Scientist: Which surface of the target does this nanobody cover?

Colleague: A patch of strands and adjoining loops on the fibronectin type-III domain of human Tripartite motif-containing protein 42. All the structures and outcomes we discuss are computed predictions about that interface, not measurements.

Scientist: The target sequence is: TPGPIVIYQTLVYPRAAKVYWTCPAEDVDSFEMEFYEVITSPPNNVQMELCGQIRDIMQQNLELHNLTPNTEYVFKVRAINDNGPGQWSDICKVVTPDG

The starting nanobody is: QVQLVESGGGLVQAGGSLRLSCAASGITSDNFNMGWYRQAPGKERELVAGIGSILGITYYADSVKGRFTISRDNAKNTVYLQMNSLKPEDTAVYYCAADDYNRPGKTYWGQGTQVTVSS

Predicted structure:
């Protein structure tokens, strides 16, 4: 399986985010991303709601549109090859600014 | 029973436009991530564009960004791919897919529609 990857840059806008990541040294067929909205509710409950599970990504970045301003999102990405999926990256957190 | 039916493929000259449709039955679009994928001969299937369930978050492969637009009509349970400024490298079989957020790992695929872009 491929080695782990690192998300190394984000560009964050009120309704969009672009996420960039590294490529492992092994042969990589594609990448997969999961991303979540972080929801905080009283009295201090923090939960993550899955917003997307995106597969067959053939590039080392992806831009997401129609995000909600002033909202926290988390992302993780992994590489996939003939031997199956590698380890997920560390979670990357972003907060969209006010719109 | 879930069915996805693609339409709108065909032969078009470079620079032209096509609009693909994916009519879904047996699902509601609010609980599914819908997307378009393509596979050219001798190549692996790749993401083209996707649209999330409730929030409508969209994403695109770099190769099509600015030329293709994904959209959804929830009343018709249909997802569209507007393809503009087509290039010969866009030639592929295009597949519609639906991922059920309530049943992780369950993906439904259409049978595909051929898009051929001549120079």
């Amino acid at each position: 399986t491929p080695g782990p990857i690192v998300i190394y840059q984000t560009l964050v806008y009120p309704r969009a985010a672009k996420v960039y990541w590294t490529c492992p040294a092994e042969d990589v067929d594609s990448f997969e991303m999961e991303f979540y909205e972080v929801i905080t509710s009283p009295p201090n409950n923090v939960q993550m709601e899955l917003c997307g599970q995106i597969r067959d990504i053939m590039q080392q970045n992806l831009e997401l549109h129609n995000l909600t301003p002033n909202t926290e999102y988390v992302f993780k990405v992994r590489a996939i090859n003939d031997n199956g999926p590698g380890q997920w990256s560390d979670i990357c957190k972003v907060v969209t600014p006010d719109g | 029973q879930v069915q996805l039916v693609e339409s709108g493929g065909g032969l078009v000259q470079a620079g032209g436009s096509l609009r693909l449709s994916c009519a879904a039955s047996g699902i509601t679009s609010d609980n599914f991530n819908m997307g378009w994928y393509r596979q050219a001969p001798g190549k692996e299937r790749e993401l083209v564009a996707g649209i999330g369930s409730i929030l409508g978050i969209t994403y695109y492969a770099d190769s099509v960004k600015g030329r293709f637009t994904i959209s959804r009509d929830n009343a018709k349970n249909t997802v569209y791919l507007q393809m503009n400024s087509l290039k010969p490298e866009d030639t592929a079989v295009y597949y519609c897919a639906a991922d059920d957020y309530n049943r992780p790992g369950k993906t439904y695929w259409g049978q595909g529609t051929q898009v051929t872009v001549s120079s």

Numbering runs sequentially along each chain, not by an antibody scheme. What does Asp99→Gly + Thr107→Ser do in the binder's CDR3? Asp99 forms a salt bridge with target Arg55, and Thr107 hydrogen-bonds to the same arginine.

Colleague: The mutant is predicted to bind far worse than the starting design, our incumbent. It has no reliable pose. Disturbing both partners of Arg55 is a plausible cause.

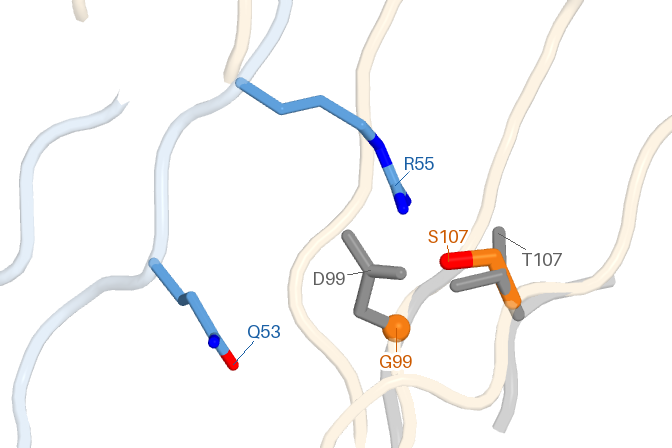
Asp99→Gly + Thr107→Ser overlaid on the earlier pose, with old side chains gray, new ones orange, and target Gln53 and Arg55 blue. Dashes in these pictures mark polar contacts in a single prediction; the description keeps to bonds found in a majority of the models.

Scientist: And Tyr59→Phe + Asp99→Leu? Tyr59, in CDR2, rests against target Ile54, Leu62 and Leu64, while Asp99 pairs with Arg55.

Colleague: It comes out far behind in the prediction, with no trustworthy placement. Leucine cannot form the salt bridge, though the missing tyrosine hydroxyl could also matter.

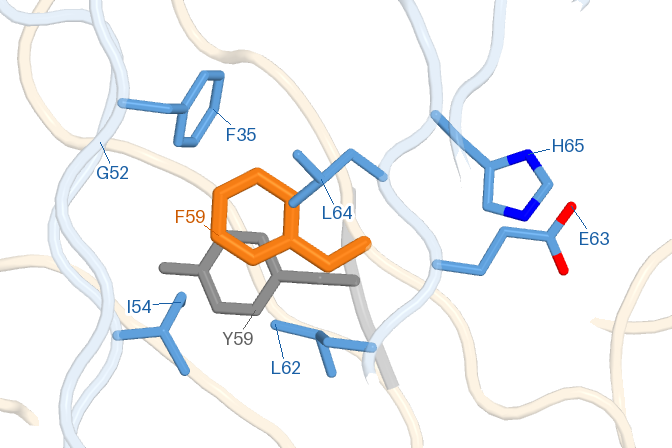
Tyr59→Phe beside target Ile54, Leu62 and Leu64.

Scientist: What about Tyr59→Lys alone, against that same hydrophobic patch?

Colleague: Predicted binding is far weaker, and no dependable pose emerges. A charged, flexible chain probably makes a poor cover for those nonpolar residues.

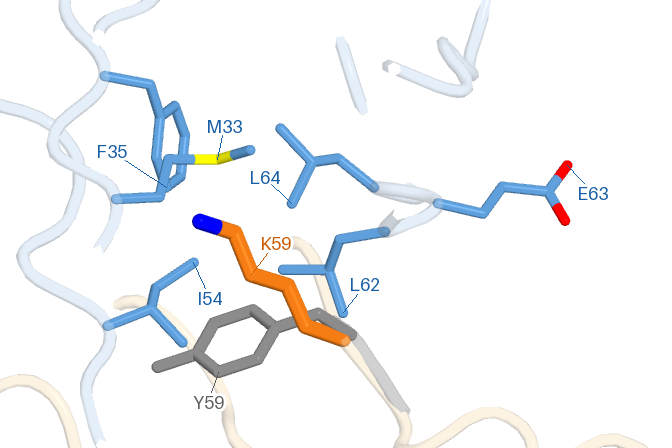
Tyr59→Lys overlaid on the earlier pose, near target Phe35, Ile54 and Leu64.

Scientist: And Tyr59→Ile, on that patch again?

Colleague: This also falls far behind in the prediction, without a reliable pose. Hydrophobicity alone seems insufficient; the patch may need a ring's reach and breadth.

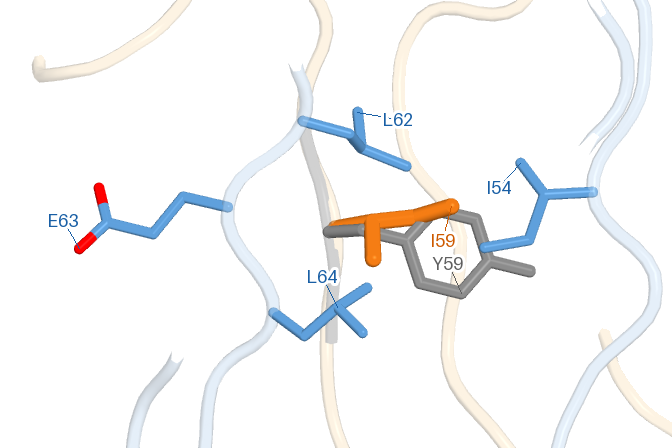
Tyr59→Ile overlaid on the earlier pose, near target Ile54, Leu62 and Leu64.

Scientist: What does Gly52→Phe do? This CDR2 glycine has no consistent target contact.

Colleague: The modelled interface improves greatly, and this becomes the incumbent. The ring lies against target Phe35, Cys51, Gly52 and Ile54, probably filling space that glycine leaves empty.

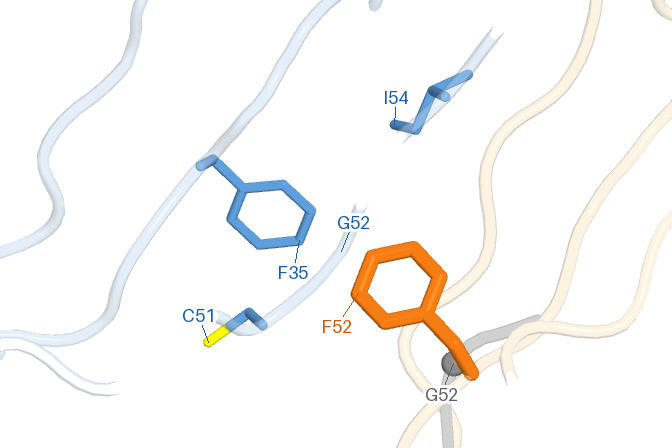
Binder Gly52→Phe beside target Phe35, Cys51, Gly52 and Ile54.

Scientist: How about Leu55→Asn + Tyr59→Trp? In CDR2, Leu55 grazes target Glu37 and Asn66, and Tyr59 covers the hydrophobic patch.

Colleague: The pair is predicted to bind more tightly and is carried forward. Trp59 keeps the patch and reaches target Phe35, while binder Phe52 retains only target Cys51. Asn55 makes just glancing contacts. The larger ring may help, but neither mutation is isolated here.

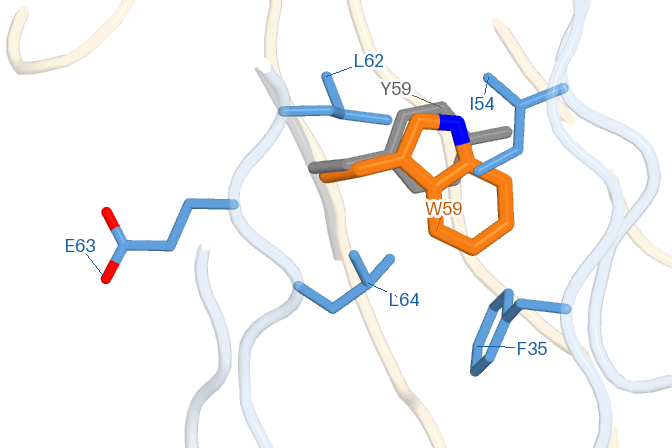
Tyr59→Trp beside target Phe35, Ile54, Leu62 and Leu64.

Scientist: And Asn31→Trp + Phe52→Leu? Asn31, in CDR1, brushes target Leu50, and Phe52 touches target Cys51.

Colleague: The mutant comes out behind in the prediction. Trp31 meets Leu50 and Cys51, and Leu52 keeps Cys51, but binder Ile57 loses target Leu64. The new packing may come at the expense of CDR2's fit.

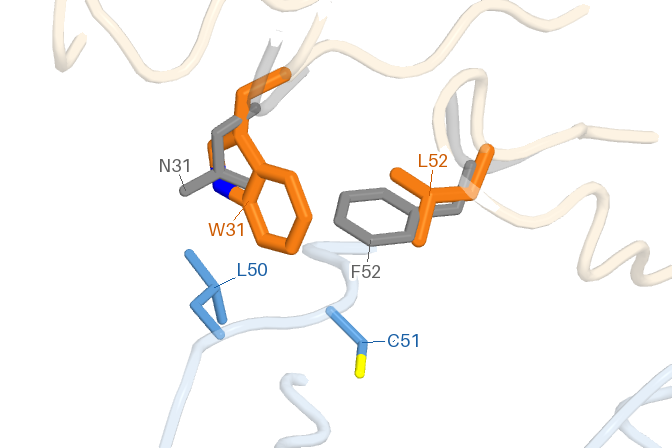
Asn31→Trp + Phe52→Leu beside target Leu50 and Cys51.

Scientist: What of Ile57→Thr + Asp99→Ile? CDR2's Ile57 nestles against target Phe35, Leu64 and Leu67, and Asp99 has its salt bridge.

Colleague: Binding is predicted to be far worse, with no credible pose. A nonpolar contact turns polar and a charge pair disappears, so either could be responsible.

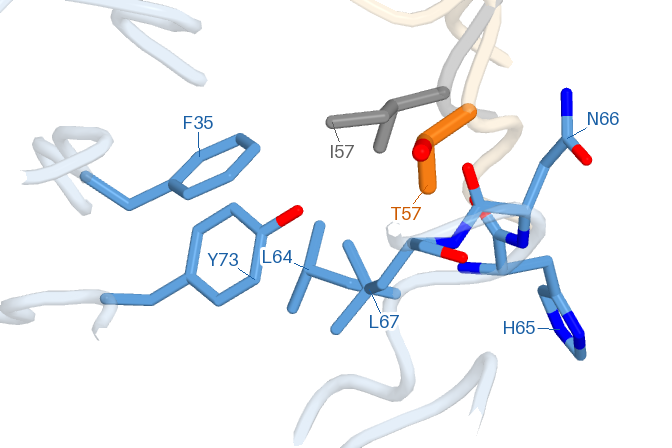
Binder Ile57→Thr overlaid on the earlier pose, near target Phe35, Leu64 and Leu67.

Scientist: And Thr58→Ile + Thr107→Ile? CDR2's Thr58 shares a backbone hydrogen bond with target His65, while Thr107 touches and hydrogen-bonds to target Arg55.

Colleague: The modelled interface deteriorates. Ile58 keeps the backbone bond and adds packing against His65. Ile107 still touches Arg55 but lacks the hydroxyl to bond with it, and binder Ile57 loses target Leu64. Those losses may outweigh the gain.

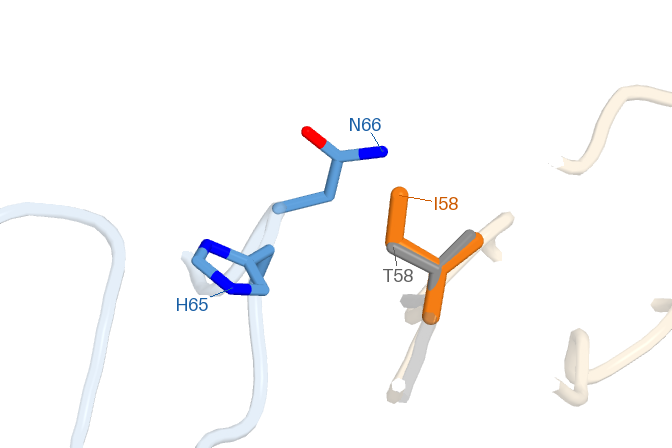
Thr58→Ile beside target His65 and Asn66.

Scientist: What happens with Gly56→Tyr + Ile57→Gly? Gly56's backbone bonds to target Asn66, and Ile57 sits against target Phe35, Leu64 and Leu67.

Colleague: The prediction puts it far behind, with no reliable placement. Removing the isoleucine probably leaves a hydrophobic gap, and replacing glycine may strain the loop.

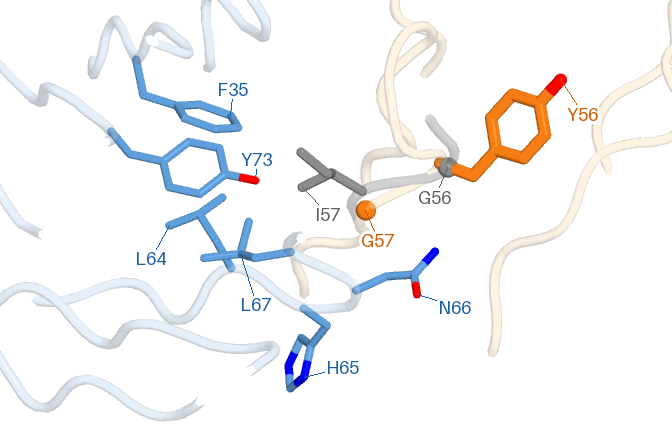
Gly56→Tyr + Ile57→Gly overlaid on the earlier pose, near target Phe35, Asn66 and Leu67.

Scientist: And Tyr101→Glu in CDR3? The tyrosine contacts target Leu50, Gly52 and Gln53, and hydrogen-bonds to Gln53's backbone.

Colleague: It is predicted to bind better and becomes the incumbent. Glu101 keeps the Gly52 contact and the Gln53 bond. Binder Asn31 and Asn33 gain bonds to the backbones of target Leu50 and Cys51, respectively, although some framework contacts go. Removing the ring may let CDR1 settle closer.

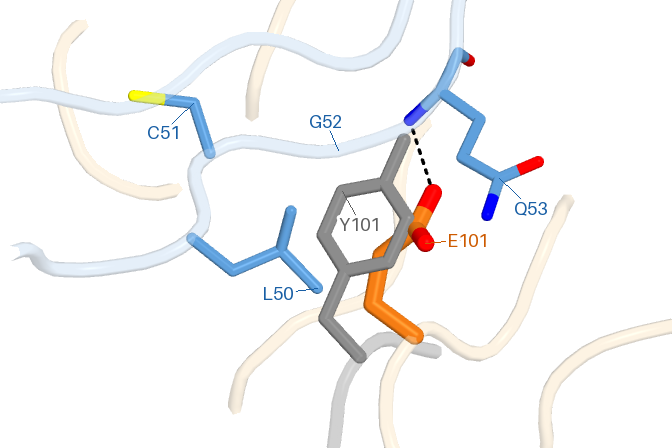
Tyr101→Glu beside target Leu50, Cys51, Gly52 and Gln53.

Scientist: What about the reversal Trp59→Tyr? Tryptophan now covers target Ile54, Leu62 and Leu64.

Colleague: Predicted binding is about the same, so Trp59 stays. Tyrosine covers the same residues, suggesting that either ring suffices.

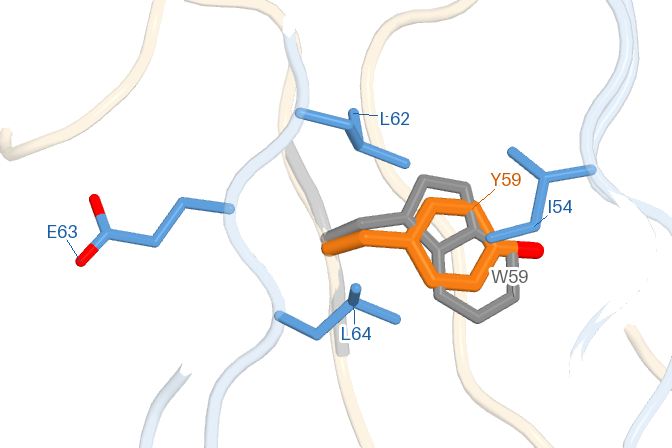
Trp59→Tyr beside target Ile54, Leu62 and Leu64.

Scientist: And Thr58→Gln + Glu101→Ile? Thr58 bonds to target His65's backbone; Glu101 touches target Gly52 and bonds to Gln53's backbone.

Colleague: This comes out ahead in the prediction, and both are kept. Gln58 preserves the backbone bond, while Ile101 trades glutamate's contacts for target Leu50. Binder Tyr37 and Thr107 gain hydrogen bonds to target Asp56 and Arg55, respectively, though Asn31 loses its bond. Nonpolar packing on Leu50 may contribute, but the credit cannot be divided.

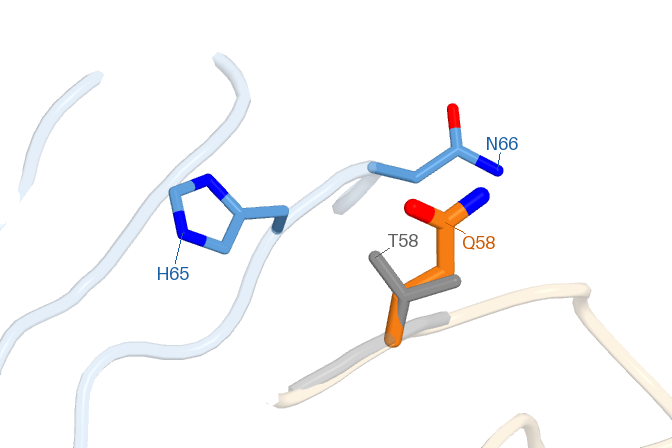
Thr58→Gln beside target His65 and Asn66.

Scientist: How does binder Ile57→Tyr fare? The isoleucine now touches target Phe35, Leu64, Leu67 and Tyr73.

Colleague: The modelled interface deteriorates sharply. Tyrosine adds packing on target Cys51 and Asn66 and hydrogen bonds to Glu37 and Tyr73, but loses Leu64. Binder Tyr37 also loses its bonds to target Arg55 and Asp56. The ring may be too bulky here, shifting the binder despite its new contacts.

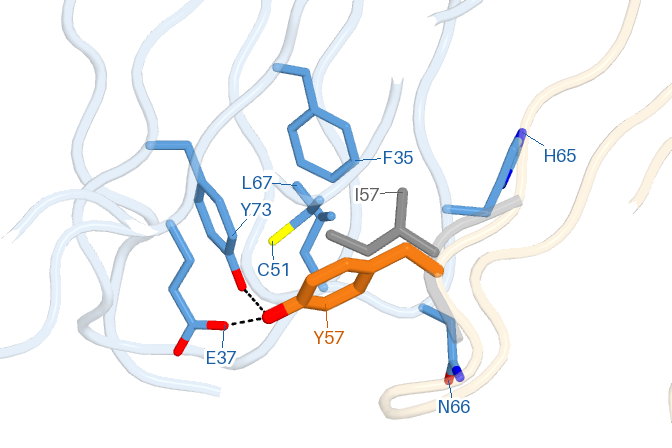
Binder Ile57→Tyr beside target Phe35, Glu37, Leu67 and Tyr73.

Scientist: And Asp99→Trp + Pro104→Tyr in CDR3? Asp99 pairs with target Arg55, and Pro104 rests on target Gln53.

Colleague: It is predicted to bind far more weakly. Both rings touch Gln53; Trp99 also bonds to its backbone and meets Arg55, and Tyr104 bonds to target Glu34. These apparently cannot replace the lost salt bridge and binder Tyr37's bonds to the Arg55 and Asp56 side chains.

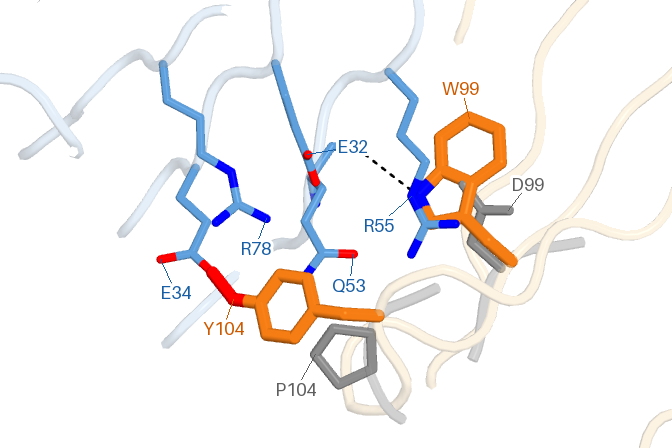
Asp99→Trp + Pro104→Tyr beside target Glu34, Gln53 and Arg55.

Scientist: What about Trp59→Arg, where the ring covers target Ile54, Leu62 and Leu64?

Colleague: That lands far behind in the prediction, without a dependable pose. As with lysine, length probably cannot compensate for putting charge on a nonpolar patch.

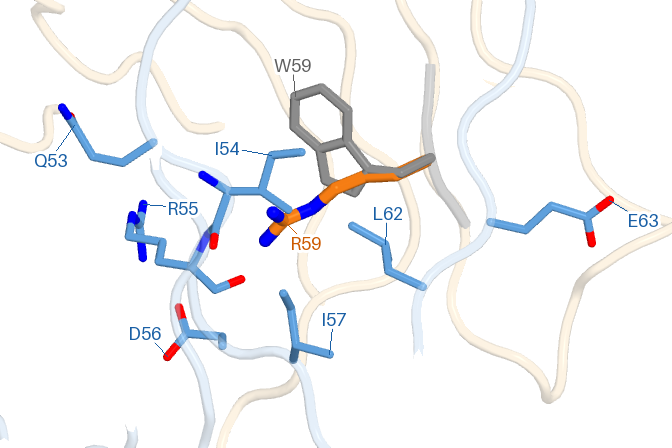
Trp59→Arg overlaid on the earlier pose, near target Ile54, Leu62 and Glu63.

Scientist: And Phe52→Ile? In this incumbent, the ring contacts target Phe35, Cys51, Gly52 and Ile54.

Colleague: The prediction is essentially level, so Phe52 remains. Isoleucine keeps Phe35 and Cys51, suggesting that nonpolar bulk matters more here than aromaticity.

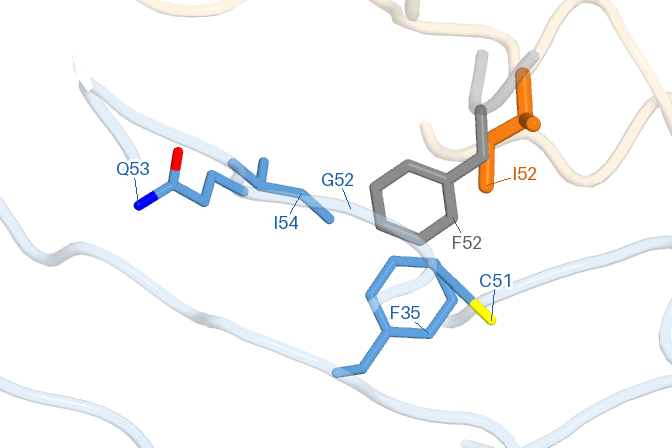
Phe52→Ile beside target Phe35, Cys51, Gly52 and Ile54.

Scientist: What does Asn33→Leu + Ile101→Leu do? CDR1's Asn33 bonds to target Cys51's backbone, and Ile101 touches target Leu50.

Colleague: Predicted binding is much worse. Leu33 touches target Gly52 and Leu101 meets Leu50 and Cys51, while binder Phe52 loses target Phe35 and Gly52. Losing asparagine's hydrogen bond is a plausible cause, though not an isolated one.

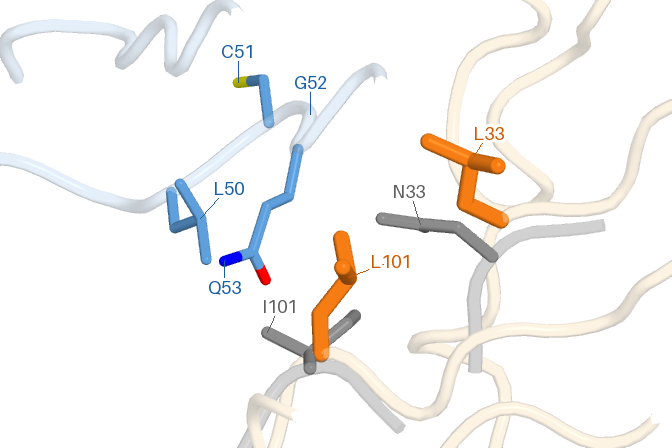
Asn33→Leu + Ile101→Leu beside target Leu50, Cys51 and Gly52.

Scientist: And Phe52→Asn, replacing the ring against target Phe35, Cys51, Gly52 and Ile54?

Colleague: It is predicted to bind more weakly. Asparagine hydrogen-bonds to Cys51's backbone, which apparently does not repay the lost nonpolar packing.

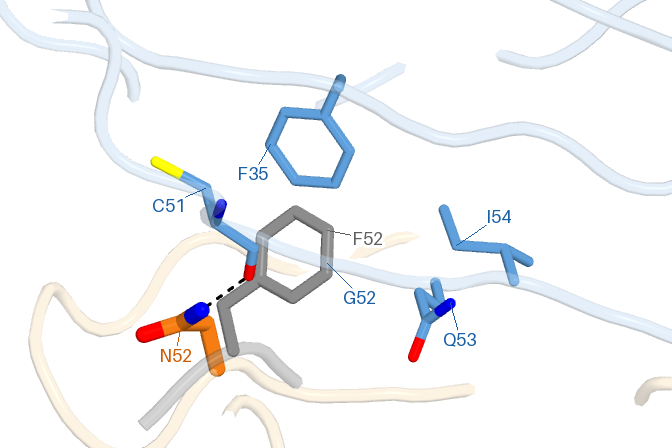
Phe52→Asn beside target Phe35, Cys51, Gly52 and Ile54.

Scientist: Which design leads overall?

Colleague: The one carrying Gly52→Phe + Leu55→Asn + Thr58→Gln + Tyr59→Trp + Tyr101→Ile. It has a confidently modelled interface and is predicted to bind far better than the start.

Its sequence is: QVQLVESGGGLVQAGGSLRLSCAASGITSDNFNMGWYRQAPGKERELVAGIFSINGIQWYADSVKGRFTISRDNAKNTVYLQMNSLKPEDTAVYYCAADDINRPGKTYWGQGTQVTVSS

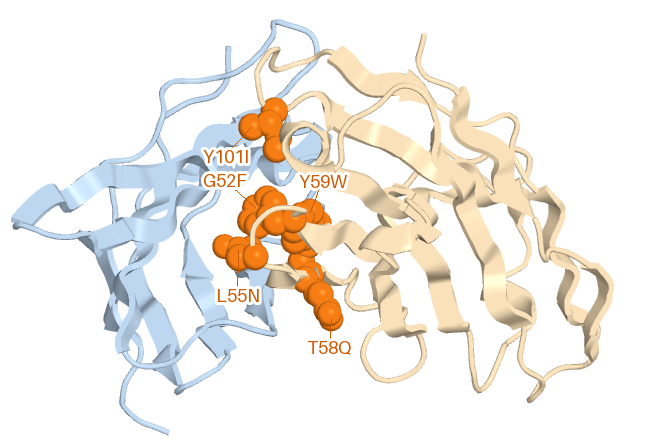
The final complex, with the target pale blue, the binder pale orange, and side chains that differ from the start as orange spheres.

Scientist: So what does this target want from a binder?

Colleague: The predictions favor a well-fitted hydrophobic CDR2: phenylalanine or isoleucine at 52 against target Phe35 and Cys51, isoleucine at 57 against target Phe35, Leu64 and Leu67, and tryptophan or tyrosine at 59 over target Ile54, Leu62 and Leu64.

Around that core, they favor polar partners: binder Asp99, Thr107 and Tyr37 for target Arg55, binder Asn33 for target Cys51's backbone, and backbone bonds from binder positions 56 and 58 to target Asn66 and His65. That evidence comes from contacts and paired mutations, so it is less direct. At 101, they favor glutamate over tyrosine, and isoleucine further when it accompanies Gln58.

They disfavor lysine, arginine or isoleucine at 59, tyrosine at 57, and glycine or asparagine at 52. Every mutant lacking Asp99 also falls far behind in the prediction, even one that gains several new contacts.